Researcher: The target is a TIGR03618 family F420-dependent PPOX class oxidoreductase: MTTLDDLDGLLGQNNVVVFTTFRRDGMPQQSLVTVGKMDGGLAFTTRSRNAKAYNLARDPRCAIMLVKPDNRGFAVLDGKAEVQGPHNSDAESLRLRLREVYRIAAGKEHPDWDEYDRVMLEQGRVAVLLRPDRIFARNA

The starting nanobody, numbered sequentially along its chain, is: QVQLQESGGGLVQAGGSLRLSCAASGNTFSIYGIGWYRQAPGKEREFVAAIFRSGRTKYADSVKGRFTISRDNAKNTVYLQMNSLKPEDTAVYYCASLFDDYWGQGTQVTVSS

Modeller: All structures and outcomes here are computed predictions, not measurements.

Researcher: In the binder's CDR3, Leu98 makes a backbone hydrogen bond to target His110, and Asp101 hydrogen-bonds to target Thr34. Would L98Y with D101E be a step backward?

Modeller: Yes, predicted binding worsens sharply. No reliable bound arrangement emerges, and neither mutation can be blamed alone.

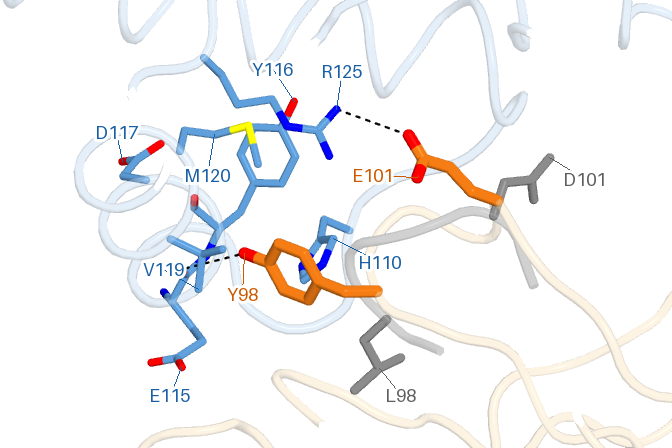
L98Y and D101E near target His110, Tyr116 and Arg125, with old side chains gray, new ones orange and target residues blue. Each close-up shows one of several predicted models, with close polar atoms joined by dashes; some don't hold up in repeat predictions, and the text doesn't count them.

Researcher: Arg53 in CDR2 forms a salt bridge with target Glu122. Is the R53V design a stronger binder than the parent sequence, or a weaker one?

Modeller: A much weaker one, as modelled. Its placement becomes uncertain, perhaps because valine cannot pair with the glutamate.

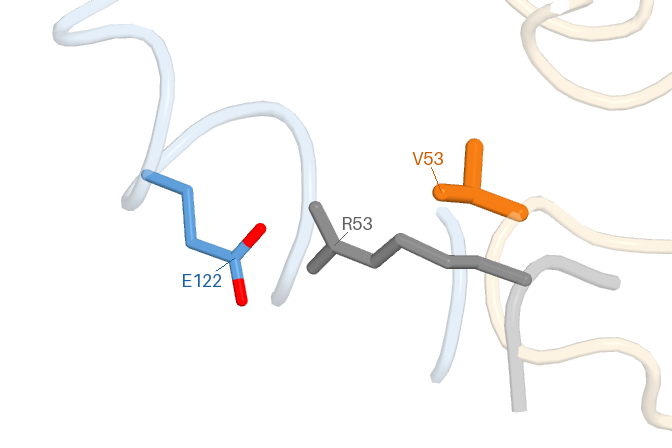
R53V beside target Glu122.

Researcher: Summarise the consequence of R53H at that same salt bridge.

Modeller: Greatly reduced predicted binding. Histidine finds no lasting contact, though binder Asp101 now rests against target Thr34. Both replacements suggest that arginine's reach and charge matter in this parent sequence.

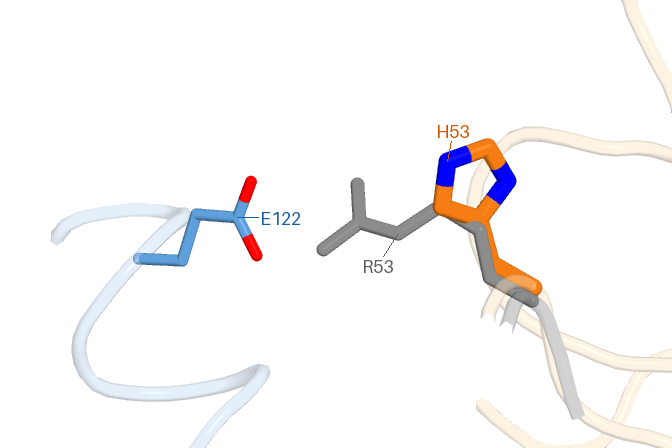
R53H beside target Glu122.

Researcher: If D101F replaced the aspartate bonded to target Thr34, would binding suffer?

Modeller: No, it is predicted to improve. The ring lies against target Thr34, Tyr102, Ala105 and Ala106. Covering this largely nonpolar patch apparently outweighs losing the salt bridge from binder Asp100 to target Arg47. This becomes the parent sequence.

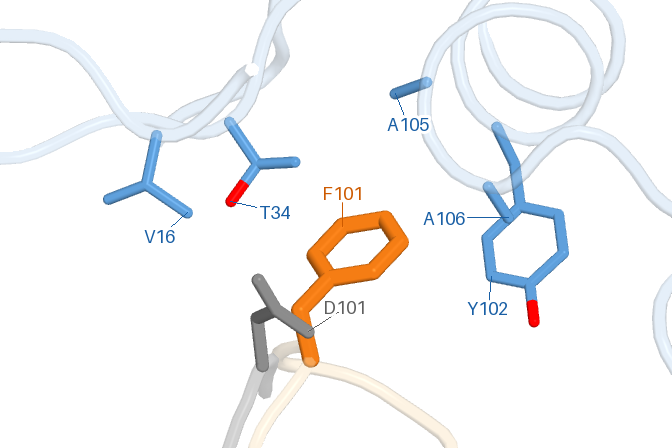
D101F among target Thr34, Tyr102, Ala105 and Ala106.

Researcher: Which way does L98M shift affinity, given leucine's backbone bond to target His110?

Modeller: Upward; computed affinity rises. Methionine keeps that bond and reaches target Pro111, while binder Phe99 adds contact with target Met120. The flexible, unbranched chain probably fits more easily. L98M is carried forward.

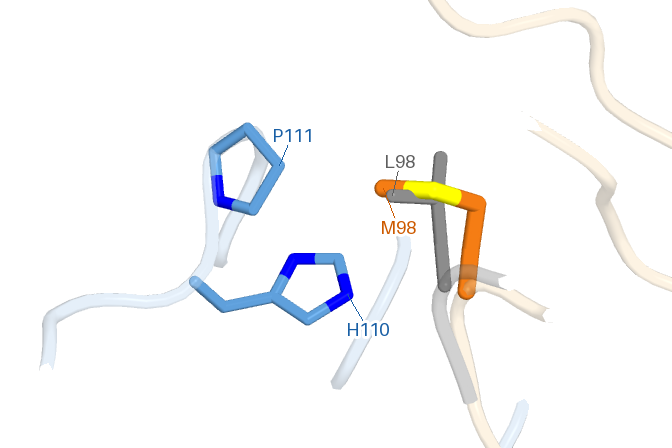
L98M beside target His110 and Pro111.

Researcher: Binder Phe99 nestles among target His110, Glu115, Tyr116, Val119 and Met120, with a backbone bond to Arg125. Would F99R be a step backward?

Modeller: Yes, a large one in the prediction, leaving no dependable pose. This mostly hydrophobic site probably accommodates a charge poorly.

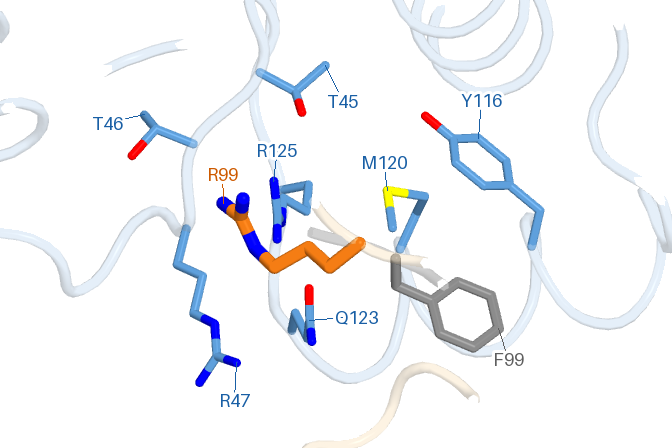
F99R overlaid on the earlier design's pose, near target Arg47, Tyr116, Met120 and Arg125.

Researcher: Ser30 in CDR1 grazes target Arg47, and binder Phe101 covers the patch around target Tyr102. Does S30P with F101S make a stronger binder or a weaker one?

Modeller: A far weaker one, by prediction. Pro30 has no stable contact, and Ser101 touches only target Thr34. Uncovering the patch is a plausible cause, but proline may also distort CDR1.

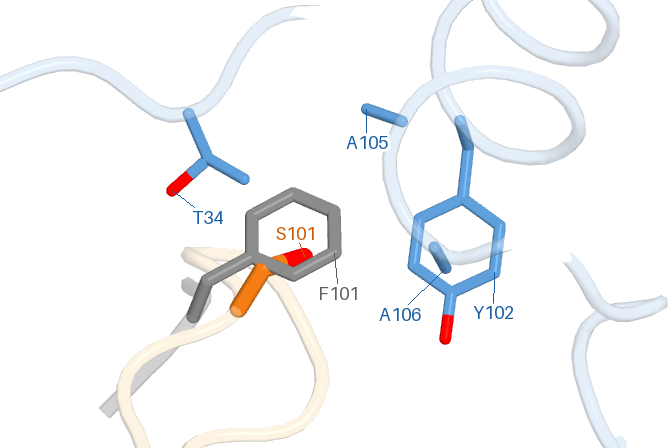
F101S near target Thr34, Tyr102, Ala105 and Ala106.

Researcher: Tyr32 in CDR1 leans on target Val119, Glu122 and Gln123. What is the consequence of Y32W?

Modeller: Essentially unaltered predicted binding, so the parent sequence stays. Tryptophan touches the same residues, while binder Arg53 loses its salt bridge and binder Lys58 its hydrogen bond to target Pro111. The contacts do not explain why those losses are tolerated.

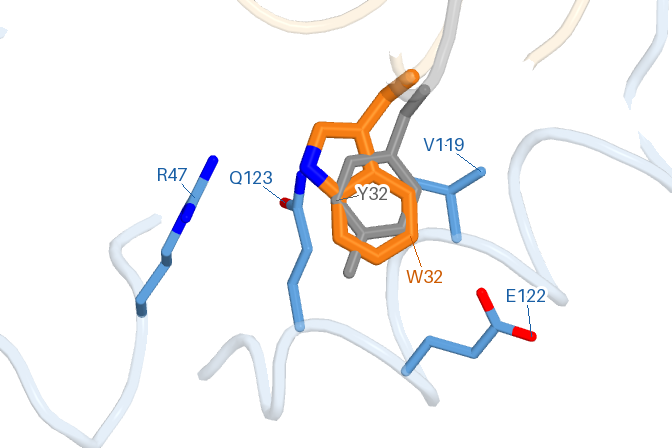
Y32W near target Val119, Glu122 and Gln123.

Researcher: If F99H changed the ring lodged against target Tyr116 and its neighbours, would binding suffer?

Modeller: Yes, it is expected to suffer badly. No convincing complex forms. Histidine is aromatic too, but probably too small and polar here.

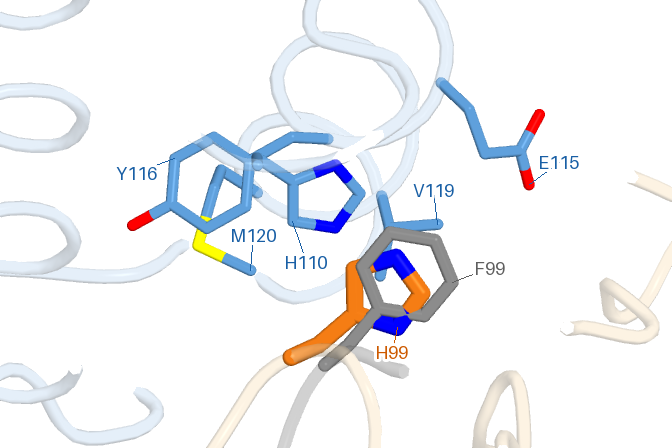
F99H among target His110, Glu115, Tyr116, Val119 and Met120.

Researcher: Which way does F99I, in that same pocket, shift affinity?

Modeller: Downward; predicted affinity drops. Isoleucine touches only target Val119. Binder Asp100 gains a backbone bond to target Thr34, but binder Phe101 loses contact with target Thr34 and Ala105. Hydrophobicity alone seems insufficient without the broad, flat ring.

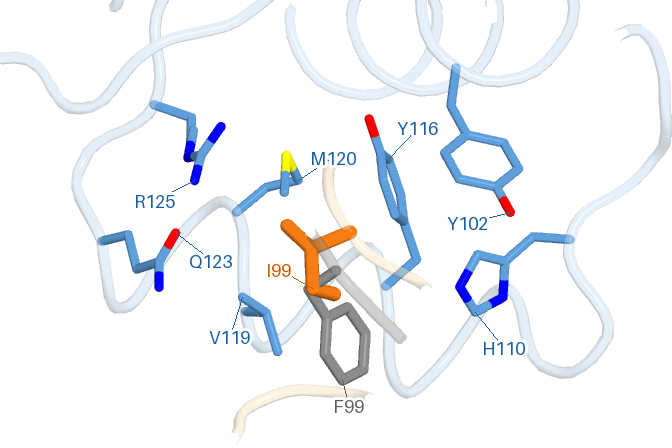
F99I near target His110, Tyr116, Val119 and Met120.

Researcher: Lys58 in CDR2 hydrogen-bonds to the backbone of target Pro111 and lies against Asp112. Would K58F be a step backward?

Modeller: Yes, modelled binding worsens greatly, with no trustworthy placement. Phenylalanine offers neither a side-chain hydrogen bond nor a positive charge, which may matter beside an aspartate.

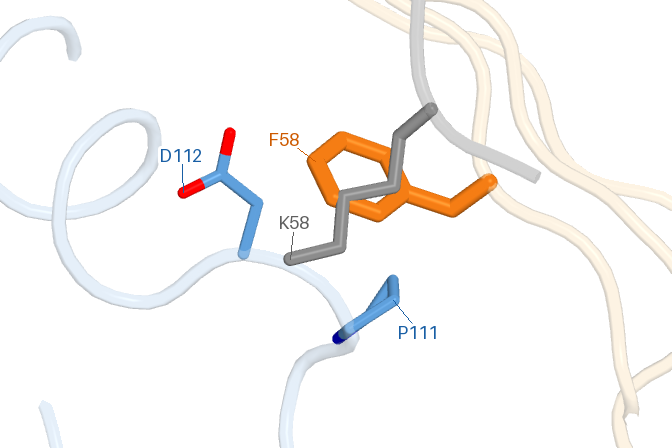
K58F beside target Pro111 and Asp112.

Researcher: In CDR1, Phe29 has no regular target contact, while Tyr32 touches target Val119, Glu122 and Gln123. Is the design with F29S and Y32S stronger or weaker?

Modeller: A stronger binder, as predicted, and the new parent sequence. Ser29 likewise has no regular contact, while Ser32 still touches target Val119 and hydrogen-bonds to Gln123. Binder Ser30 gains a backbone bond to target Arg47, though binder Phe52 loses contact with target Asp112. Smaller residues may let the loop settle closer, but the credit cannot be divided between the mutations.

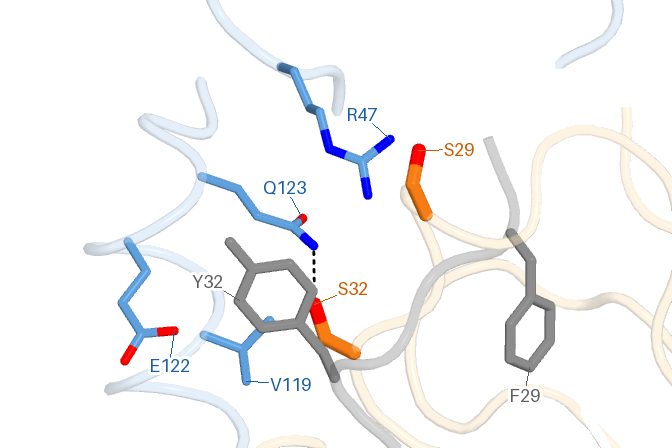
F29S and Y32S with target Arg47, Val119, Glu122 and Gln123.

Researcher: Binder Phe99 still contacts target His110, Glu115, Tyr116, Val119 and Met120. Summarise the effect of F99N.

Modeller: Sharply reduced computed binding. Asparagine hydrogen-bonds to target His110 and touches Tyr116 and Met120. The backbone bond of binder Met98 moves from target His110 to Tyr102, that of binder Ser30 moves from target Arg47 to Gln123, and binder Ser32 loses its hydrogen bond. Rearranged polar contacts apparently cannot replace the ring's packing.

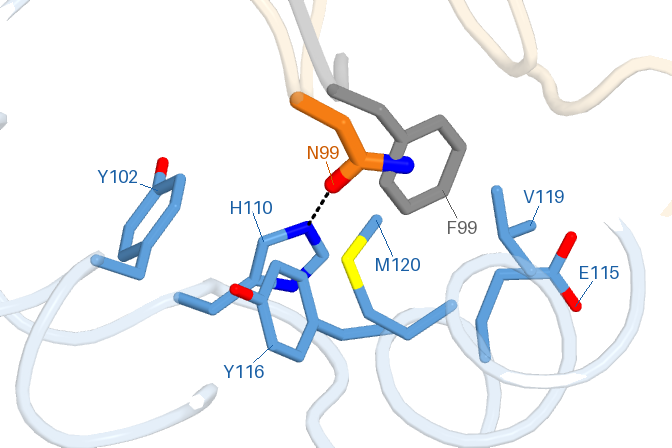
F99N near target Tyr102, His110, Tyr116 and Met120.

Researcher: If F101L replaced the ring on target Thr34, Tyr102, Ala105 and Ala106, would binding suffer?

Modeller: Yes, it is predicted to suffer. Leucine keeps all those partners and adds a backbone bond to target Thr34, so the contacts do not explain the decline. A ring may simply cover the patch better.

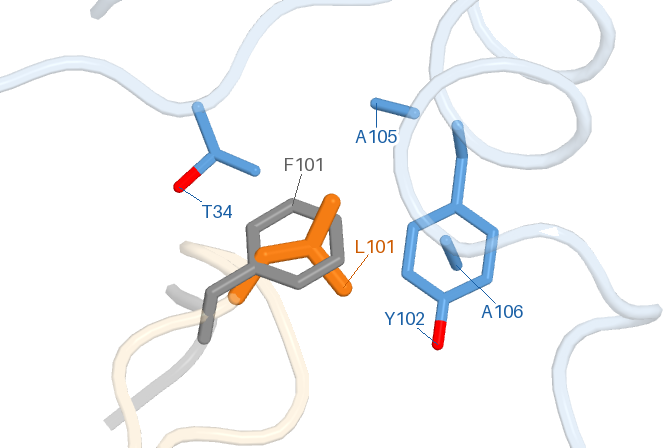
F101L among target Thr34, Tyr102, Ala105 and Ala106.

Researcher: Binder Ser32 touches target Val119 and bonds to Gln123, and in this parent sequence Asp100 forms salt bridges with target Arg47 and Arg125. Which way do S32T and D100Q shift affinity?

Modeller: Downward, by prediction. Thr32 only brushes target Val119 and Gln123, and Gln100 just reaches target Arg125. Losing the charge pairing is a likely cost, though the lost hydrogen bond may contribute.

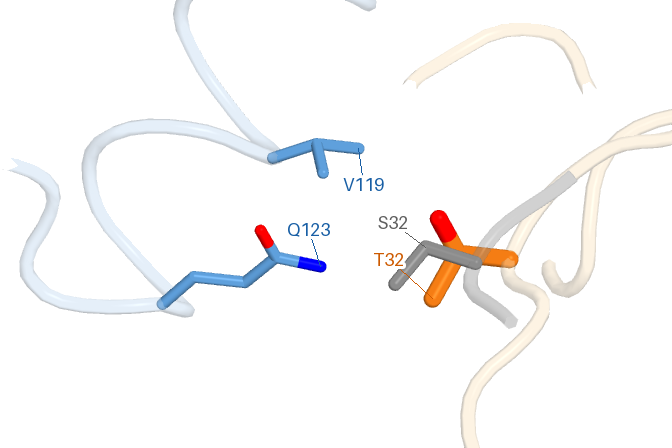
S32T beside target Val119 and Gln123.

Researcher: Would K58E, at the lysine contacting target Pro111 and Asp112, be a step backward?

Modeller: Yes, expected binding falls steeply. The bond to target Pro111 disappears, and glutamate puts negative charge near target Asp112. Repulsion probably adds to the cost of losing lysine, already seen with K58F.

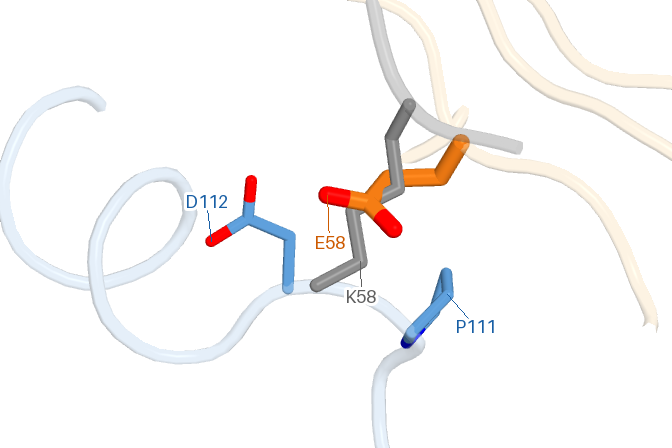
K58E beside target Pro111 and Asp112.

Researcher: Binder Ser30 has a backbone bond to target Arg47, and binder Phe101 fills the patch around target Tyr102. Does S30T with F101S bind more strongly or more weakly?

Modeller: More weakly, as modelled. Thr30 keeps that bond, adds packing and another hydrogen bond with target Arg47, and makes a backbone bond to target Gln123. Ser101 touches only target Thr34, with a backbone bond there. The missing ring probably outweighs these additions, though neither mutation appears alone.

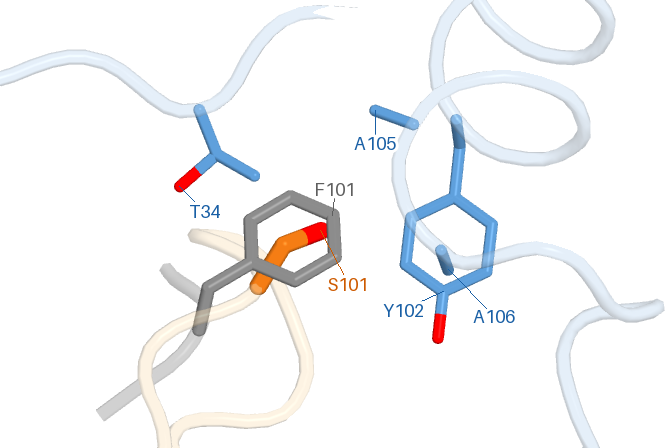
F101S with target Thr34, Tyr102, Ala105 and Ala106.

Researcher: Which design comes out best overall?

Modeller: The one carrying F29S, Y32S, L98M and D101F. It is predicted to bind far better than the start, with a confidently modelled interface: QVQLQESGGGLVQAGGSLRLSCAASGNTSSISGIGWYRQAPGKEREFVAAIFRSGRTKYADSVKGRFTISRDNAKNTVYLQMNSLKPEDTAVYYCASMFDFYWGQGTQVTVSS

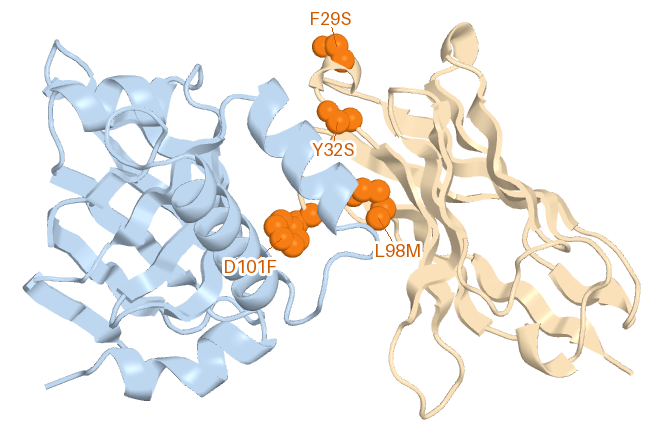
The final complex, with the target pale blue, the binder pale orange and side chains that differ from the start as orange spheres.

Researcher: What does this target want from a binder?

Modeller: The predictions favor a CDR3 with two phenylalanines flanking an acid. Phe99 sits among target His110, Tyr116, Val119 and Met120, Phe101 covers target Thr34, Tyr102, Ala105 and Ala106, and Asp100 pairs with target Arg47 and Arg125. Beside them, a flexible Met98 reaches target Pro111.

In CDR2 they favor positive side chains, with Lys58 at target Pro111 and Asp112. Binder Arg56, never varied, pairs with target Asp112 and Glu115. Binder Arg53 is costly to replace in the starting design, although its salt bridge is not among the final contacts. In CDR1, serines at 29 and 32 are favored together, with Ser32 bonding to target Gln123.

The predictions argue against charged, polar or branched replacements for binder Phe99, smaller side chains at 101, and an aromatic or acidic residue at 58. Extra hydrogen bonds do not appear to compensate for losing either CDR3 phenylalanine.